# Antibody Fv substitutions against a Thiomicrospira UPF0102 protein

The target was UPF0102 protein SAMN03092900_1683 from Thiomicrospira.

Target sequence: MKTSAPPLAKTKRALGQEYEQLAADYLSQQGGQLLAKNVTYKGGELDLVFWLEDHLVFVEVRFRDEATHGHPLETITRTKQQRLLKAARVFLQHHPHLQNQPMRFDVVYFLGNEEPGWLKNAIVAW

Starting Fv, numbered sequentially along each chain: VH: EVQLVESGGGLVQPGGSLRLSCAASGFSIFFYSIHWVRQAPGKGLEWVAYILGLGGKTYYADSVKGRFTISADTSKNTAYLQMNSLRAEDTAVYYCARRPEQTDYPVYAFLYWGQGTLVTVSS VL: DIQMTQSPSSLSASVGDRVTITCRASQSIRYGVAWYQQKPGKAPKLLIYSDTTLQSGVPSRFSGSRSGTDFTLTISSLQPEDFATYYCQQRDDSHVYTFGQGTKVEIK

Predicted structure:
Amino acid sequence: MKTSAPPLAKTKRALGQEYEQLAADYLSQQGGQLLAKNVTYKGGELDLVFWLEDHLVFVEVRFRDEATHGHPLETITRTKQQRLLKAARVFLQHHPHLQNQPMRFDVVYFLGNEEPGWLKNAIVAW
Amino acid sequence: EVQLVESGGGLVQPGGSLRLSCAASGFSIFFYSIHWVRQAPGKGLEWVAYILGLGGKTYYADSVKGRFTISADTSKNTAYLQMNSLRAEDTAVYYCARRPEQTDYPVYAFLYWGQGTLVTVSS
Amino acid sequence: DIQMTQSPSSLSASVGDRVTITCRASQSIRYGVAWYQQKPGKAPKLLIYSDTTLQSGVPSRFSGSRSGTDFTLTISSLQPEDFATYYCQQRDDSHVYTFGQGTKVEIK
Repeated sequence: MKTSAPPLAKTKRALGQEYEQLAADYLSQQGGQLLAKNVTYKGGELDLVFWLEDHLVFVEVRFRDEATHGHPLETITRTKQQRLLKAARVFLQHHPHLQNQPMRFDVVYFLGNEEPGWLKNAIVAW
Repeated sequence: EVQLVESGGGLVQPGGSLRLSCAASGFSIFFYSIHWVRQAPGKGLEWVAYILGLGGKTYYADSVKGRFTISADTSKNTAYLQMNSLRAEDTAVYYCARRPEQTDYPVYAFLYWGQGTLVTVSS
Repeated sequence: DIQMTQSPSSLSASVGDRVTITCRASQSIRYGVAWYQQKPGKAPKLLIYSDTTLQSGVPSRFSGSRSGTDFTLTISSLQPEDFATYYCQQRDDSHVYTFGQGTKVEIK
């Protein structure tokens, strides 16, 4: 029996939300604990926040549905990285009990009909 | 720990049918492709088919198209190979296999293997 | 489909020898070649992927290289545990996986 995939008829926003849930499920299967999802601050947002591999892990979720777009990792610009770092700092201000934990920024990505990819420590600038 | 365990092999007459199972543990088959690779006695390795749980896509070697069907049941974390219209040349040890975890560049290789199950097609 | 032609089909060598096994692809390969070791009665073991990358836990005497459509597995100093059959393998955009026919390495 074939497994289900997100329906093709859904909007791009709805597909993004489904891929974020797929990424959360994937990382939970890897032993992660989901701490927060879709956190928005002025100037930035965080897709997923996990406790995983003894780190506080901020996870960016990327996807491409077909050949009209480049590799999901190619769209993570320096500007996007700065906004992620800023959002992470605001998150820690709101969760002081986490401020002394080792931290990491990961990317989970989906590219067409391929297995999901997980790039650990994708932003190394801290 | 990633483990793959094949079952369902045995003796079958030409034209017959047999269903193989690949029980996976240590990961969800929903997120990975599960492959069947076979090896006839004294011969080399031959890729047979794979299924990707995400999206349900399947691919087959030309030698088995139309006769073999790969499927998956994510609730049991198990992949299946339904083999119909079996021929003597289908006699082999059948392995299931999985790729390494995907990172930034695809690795189209098999890191994890089961121990195999023997299928013998003989009258 | 891309065929992988492996040579030699067998060879005899002594402990300490440098051993070279070659695979030739029938056309250009995009995603690289993997190399496996298989001992009788056992599943294959991944040695090298992406032409040159050594799988974790594999001894450094194993190496891979690429020149055009020719791919080479080298064992720099053969050890007693290296007597086995070796296979190359690739996948292209057709999603079809193909193996070479194998090279049996025997003790002289």

Every structure and binding outcome here came from computation, not experiment.

## Round 1

Heavy-chain Phe27Tyr was flagged as probably far looser than the starting design and was dropped. The CDR-H1 phenylalanine had only grazed target Gln29, and the variant yielded no reliable pose. So marginal a contact did not explain the loss.

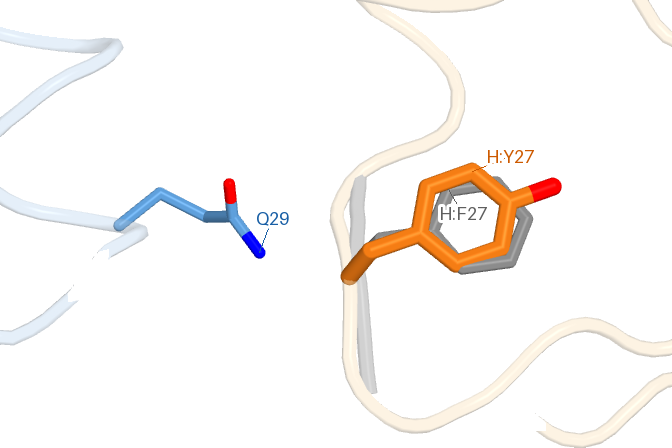
Heavy-chain Phe27Tyr overlaid on the earlier pose near target Gln29, with the old side chain gray, the new orange and target residues blue. The close-ups each come from a single predicted structure, whose polar contacts are dashed; the discussion ignores those that don't recur across predictions.

## Round 2

The heavy-chain Leu52Arg/Asp104Glu/Tyr108Phe variant was predicted to bind much less strongly and was discarded. Leu52 had packed against target Asn113, Glu114 and Glu115, Asp104 had brushed target His71, Leu73 and Tyr109, and Tyr108 had hydrogen-bonded to target Glu114. Phenylalanine lacks the hydroxyl for that bond, but with no dependable pose, no single substitution could be blamed.

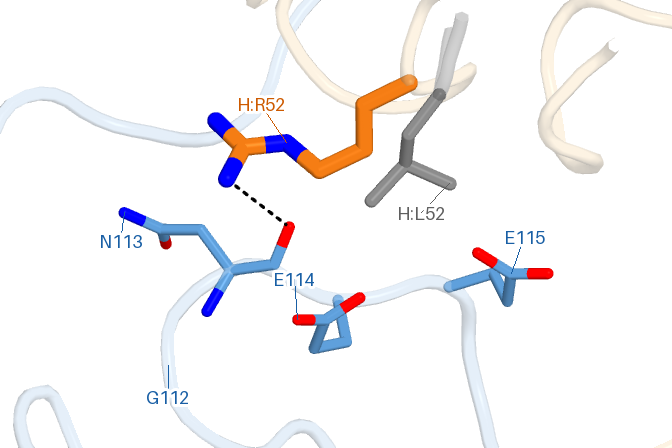
Heavy-chain Leu52Arg beside target Gly112 through Glu115.

## Round 3

Applied to the starting design, heavy-chain Arg99Gln strongly disfavored predicted binding and was rejected. The CDR-H3 arginine had formed a salt bridge with target Glu115, and the variant could not be placed with confidence. Glutamine is shorter and neutral, so reach or positive charge probably mattered here.

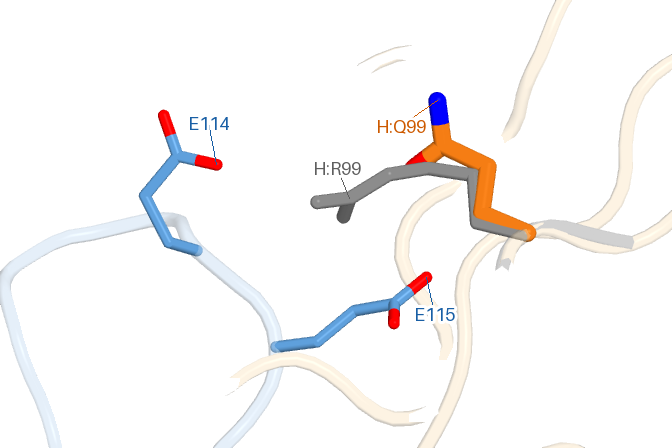
Heavy-chain Arg99Gln overlaid on the earlier pose, with target Glu114 and Glu115.

## Round 4

Modeling suggested that, upon heavy-chain Gly55Tyr, the binder gained affinity, and this variant became the working design. The CDR-H2 glycine had scarcely reached target Ala5, whereas tyrosine packed against Ala5, Gly112, Asn113 and Glu114. Adding a side chain apparently filled unused space beside this target loop.

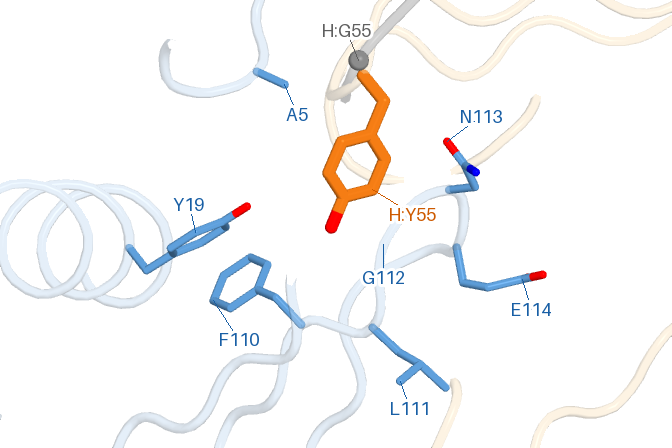
Heavy-chain Gly55Tyr with target Ala5 and Gly112 through Glu114.

## Round 5

Computed binding of the heavy-chain Phe31Ile/Tyr32Glu variant was much weaker than that of the working design, which stayed. Phe31 had lain against target Leu22, Asp25, Tyr26, Gln29 and Pro116. Tyr32 had hydrogen-bonded to target Tyr26 and Gln30 and packed against Tyr26 and Glu115. No reliable pose remained, perhaps because both rings were lost or because the new glutamate repelled target Glu115.

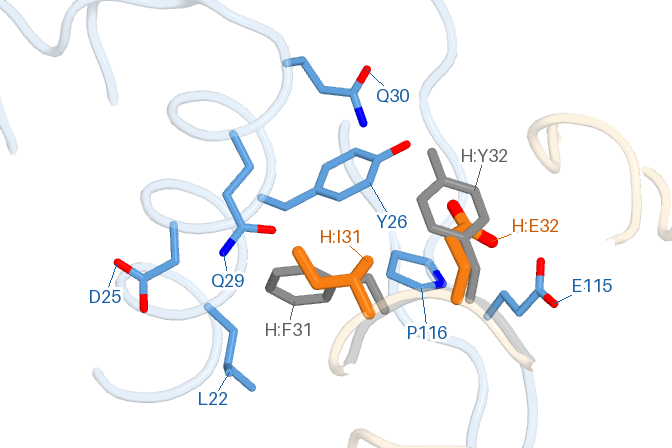
Heavy-chain Phe31Ile/Tyr32Glu overlaid on the earlier pose, with target Asp25, Tyr26, Gln29 and Glu115.

## Round 6

Heavy-chain Gly53Ile/Tyr55Phe was flagged as probably indistinguishable from the working design and was not kept. Gly53 had made a backbone hydrogen bond to target Ser4, while isoleucine found no lasting contact. Phe55 still packed against target Asn113 and Glu114, trading Ala5 and Gly112 for Tyr19. Heavy-chain Tyr108 lost its hydrogen bond to target Glu114. The hydroxyl at position 55 seemed dispensable in this combination.

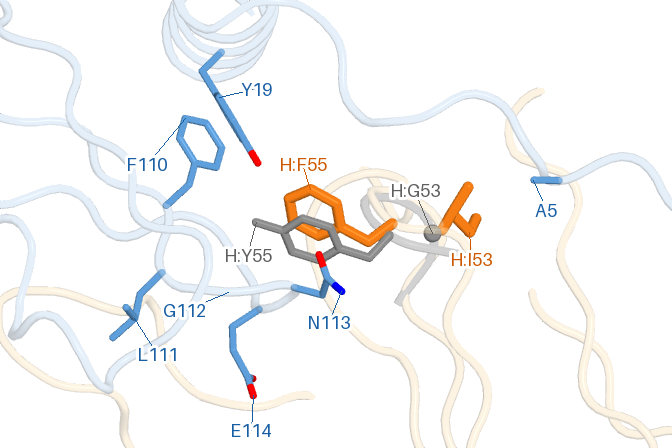
Heavy-chain Gly53Ile/Tyr55Phe with target Ala5, Tyr19, Asn113 and Glu114.

## Round 7

The heavy-chain Phe30Leu/Asp104Glu/Tyr108His variant was expected to bind far less strongly and was set aside. Phe30 had packed against target Ser4 and Leu22, Asp104 had made a backbone hydrogen bond to target His71, and Tyr108 had both contacted and hydrogen-bonded to target Glu114. The pose became uncertain. As in Round 2, positions 104 and 108 changed together, so their effects were inseparable.

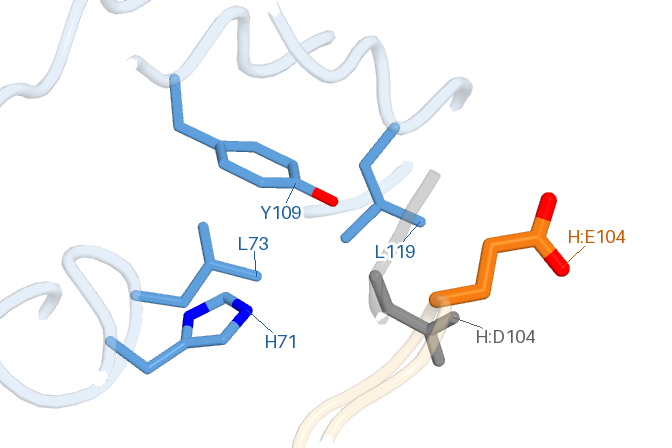
Heavy-chain Asp104Glu with target His71, Leu73, Tyr109 and Leu119.

## Round 8

Applied to the working design, heavy-chain Phe31Tyr/Leu54Phe/Tyr55Phe sharply disfavored modeled binding and was dropped, having given no dependable pose. Leu54 had packed against target Leu22, Phe110 and Pro116, with a backbone hydrogen bond to Ala5. Because Phe55 had been tolerated in Round 6, crowding by the larger residues at 31 or 54 was the likelier cause.

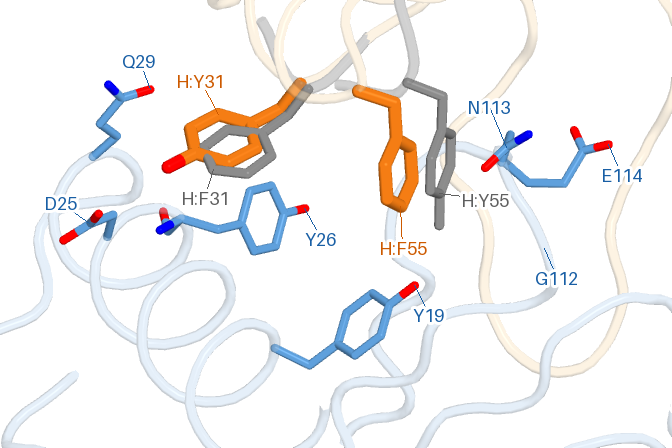
Heavy-chain Phe31Tyr and Tyr55Phe with target Tyr19, Asp25, Tyr26 and Asn113.

## Round 9

Modeling suggested that, upon heavy-chain Arg99Tyr, the binder lost much of its affinity, so the working design stayed. Arginine had been forming salt bridges with both target Glu114 and Glu115, and tyrosine left the pose unresolved. Evidently a bulky neutral ring replaced the charge no better than glutamine had.

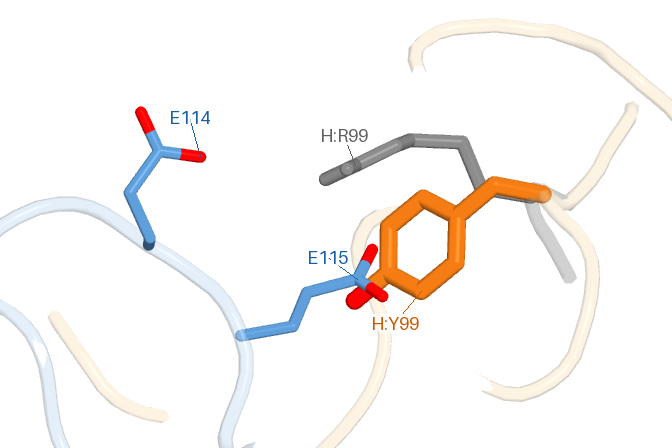
Heavy-chain Arg99Tyr overlaid on the earlier pose, with target Glu114 and Glu115.

## Round 10

Predicted binding of the heavy-chain Gln102Val/Asp104Ser variant was stronger, and both substitutions were carried forward. Valine gave up contact with target Pro116 but kept Gly117 and the backbone-to-backbone hydrogen bond with Trp118. Serine lost the bond to target His71 and only brushed Leu119. Heavy-chain Tyr55 gained a hydrogen bond to the target Glu114 backbone, while Leu52 and Arg99 stopped packing against target Glu115. Valine's preference for extended backbones, or removing a negative charge near an acidic target surface, may have helped.

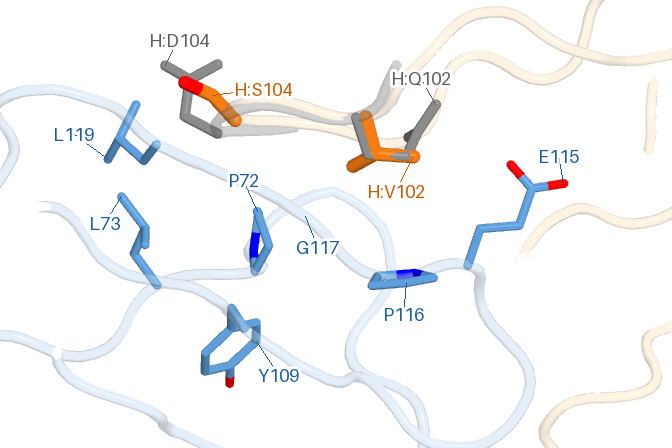
Heavy-chain Gln102Val/Asp104Ser with target Tyr109, Pro116, Gly117 and Leu119.

## Round 11

Heavy-chain Leu52His/Thr103Gln/Tyr105Met was flagged as probably much looser than the working design and was rejected. His52 added target Glu115 to leucine's contact with Glu114. Gln103 made a backbone hydrogen bond to target Tyr109, where threonine had only skimmed Gly117 through Leu119. Position 105 shifted its faint contact from target His71 to Tyr109. These contacts did not account for the decline.

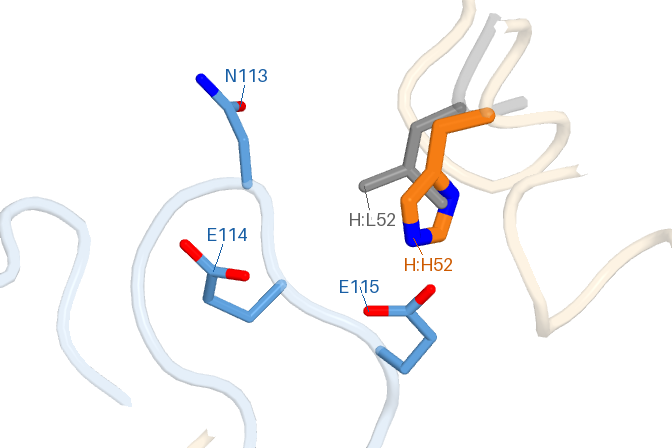
Heavy-chain Leu52His with target Asn113, Glu114 and Glu115.

## Round 12

The variant combining heavy-chain Tyr55Lys with light-chain Arg30Lys was predicted to bind more strongly and became the working design. Lys55 lost tyrosine's contacts with target Glu114 but hydrogen-bonded to Tyr19 and the Gly112 backbone while still packing against Asn113. Light-chain position 30 had no persistent target contact before or after. The new hydrogen bonds were a plausible cause, though neither substitution was tested alone.

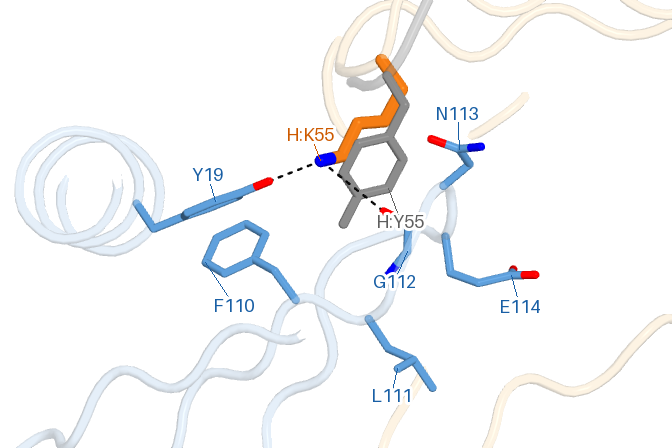
Heavy-chain Tyr55Lys with target Tyr19, Gly112, Asn113 and Glu114.

## Round 13

Applied to the working design, heavy-chain Gly53Thr/Lys55Tyr/Tyr105Glu favored predicted binding and was adopted. Position 53 made no stable contact either way. The restored Tyr55 lost the bond to target Tyr19, kept the one to the Gly112 backbone, and packed against Gly112 and Asn113. Glu105 only grazed target His71 and Tyr109, where tyrosine had rested on His71. Heavy-chain Pro106 gained packing against target Leu111, and heavy-chain Lys57 left target Asn113. The loops may have settled better, but no single substitution could be credited.

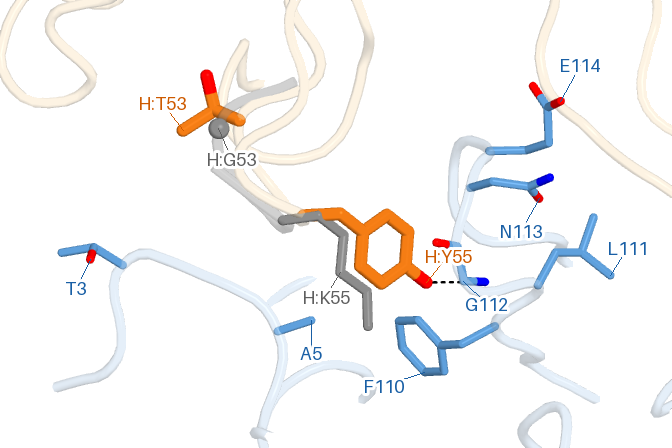
Heavy-chain Gly53Thr and Lys55Tyr with target Ala5, Gly112 and Asn113.

## Round 14

Modeling suggested that, upon heavy-chain Ser104Gly, the binder lost affinity, so serine was retained. Serine had made backbone hydrogen bonds to target His71 and Tyr109, and glycine kept only the latter. Neighboring heavy-chain Thr103 also lost its bond to target Tyr109. Glycine's flexibility probably loosened this stretch of CDR-H3.

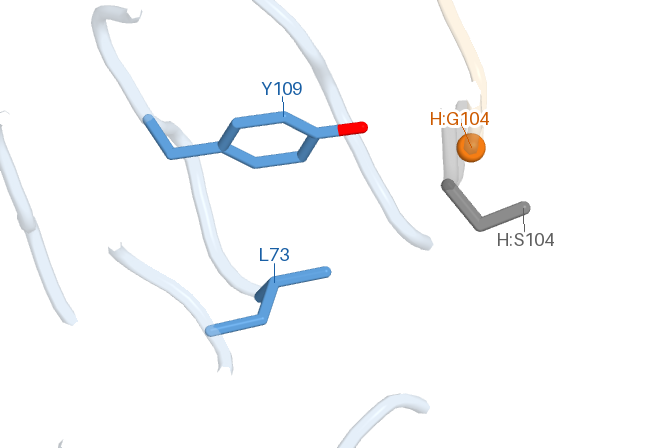
Heavy-chain Ser104Gly with target Leu73 and Tyr109.

## Round 15

Computed binding of the heavy-chain Phe31Leu/Leu52Ile/Tyr55Lys variant was far weaker, and it was discarded. Phe31 had covered target Asp25, Tyr26, Gln29 and Pro116, and Leu52 had packed against target Glu114. No reliable pose emerged. Since Lys55 had been accommodated in Round 12, suspicion fell on the lost ring at 31 or the altered branching at 52.

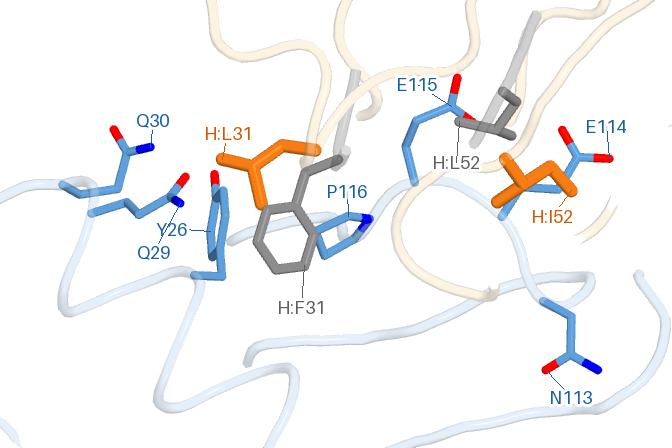
Heavy-chain Phe31Leu and Leu52Ile with target Tyr26, Gln29, Glu114 and Pro116.

## Round 16

Heavy-chain Arg99Asn/Pro106Ile was flagged as probably far looser and was dropped, its pose undetermined. Arg99 had bridged target Glu114 and Glu115, and Pro106 had packed against target Leu111 and Glu114. Losing the charge may have been enough, though removing proline could also have relaxed the loop.

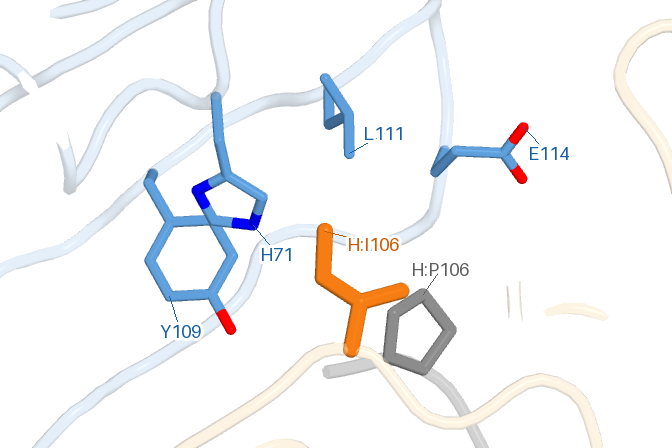
Heavy-chain Pro106Ile with target His71, Tyr109, Leu111 and Glu114.

## Round 17

The heavy-chain Tyr55His/Arg99Tyr variant was predicted to bind much less strongly and was not kept. Tyr55 had engaged target Gly112 and Asn113, and Arg99 the two target glutamates, but the variant had no trustworthy pose. Arg99Tyr alone had done similar damage in Round 9, so little could be inferred about histidine.

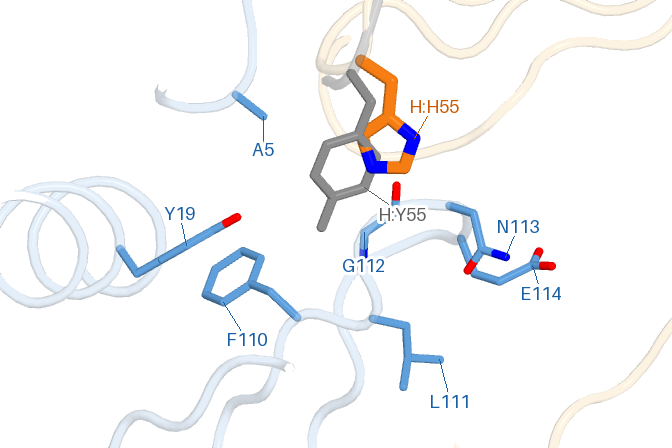
Heavy-chain Tyr55His overlaid on the earlier pose, with target Gly112, Asn113 and Glu114.

## The resulting design

The Round 13 design was the best overall, with a confidently modeled interface and far better predicted binding than the start. It carried heavy-chain Gly53Thr/Gly55Tyr/Gln102Val/Asp104Ser/Tyr105Glu and light-chain Arg30Lys.

Final sequence: VH: EVQLVESGGGLVQPGGSLRLSCAASGFSIFFYSIHWVRQAPGKGLEWVAYILTLYGKTYYADSVKGRFTISADTSKNTAYLQMNSLRAEDTAVYYCARRPEVTSEPVYAFLYWGQGTLVTVSS VL: DIQMTQSPSSLSASVGDRVTITCRASQSIKYGVAWYQQKPGKAPKLLIYSDTTLQSGVPSRFSGSRSGTDFTLTISSLQPEDFATYYCQQRDDSHVYTFGQGTKVEIK

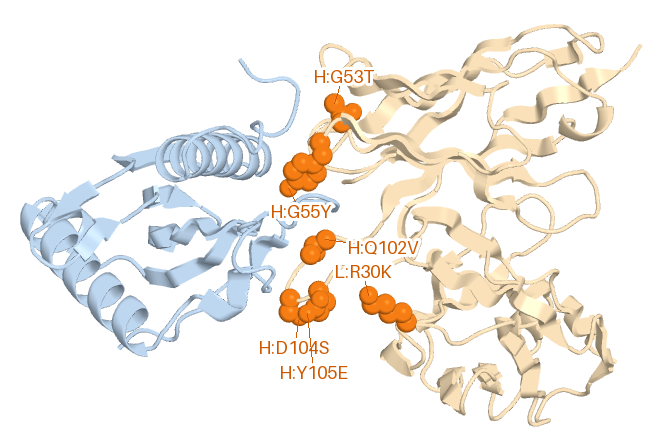
The final complex, with the target pale blue, the binder pale orange and side chains differing from the start as orange spheres.

## What the predictions favored

At target Glu114 and Glu115, the predictions favored positive charges and hydrogen-bond donors. Heavy-chain Arg99 paired with both, supported by heavy-chain Ser33 and Tyr108 and light-chain Arg91.

Against the target helix spanning Leu22 to Gln29 and the nearby Phe110 and Pro116, they favored aromatic heavy-chain Phe30, Phe31 and Tyr32, together with Leu54. Beside target Gly112 and Asn113, heavy-chain position 55 benefited from a substantial side chain, with tyrosine and lysine both appearing in improved designs. In CDR-H3, Val102, Thr103 and Ser104 supplied backbone hydrogen bonds to target Trp118, Tyr109 and His71, and Pro106 packed against target Leu111.

On the heavy chain, the predictions argued against neutral replacements for Arg99, glycine at 104 and tyrosine at 27. Every variant altering Phe31, Leu52 or Tyr108 also fared badly, though always alongside other substitutions, so the case for preserving those residues was less direct.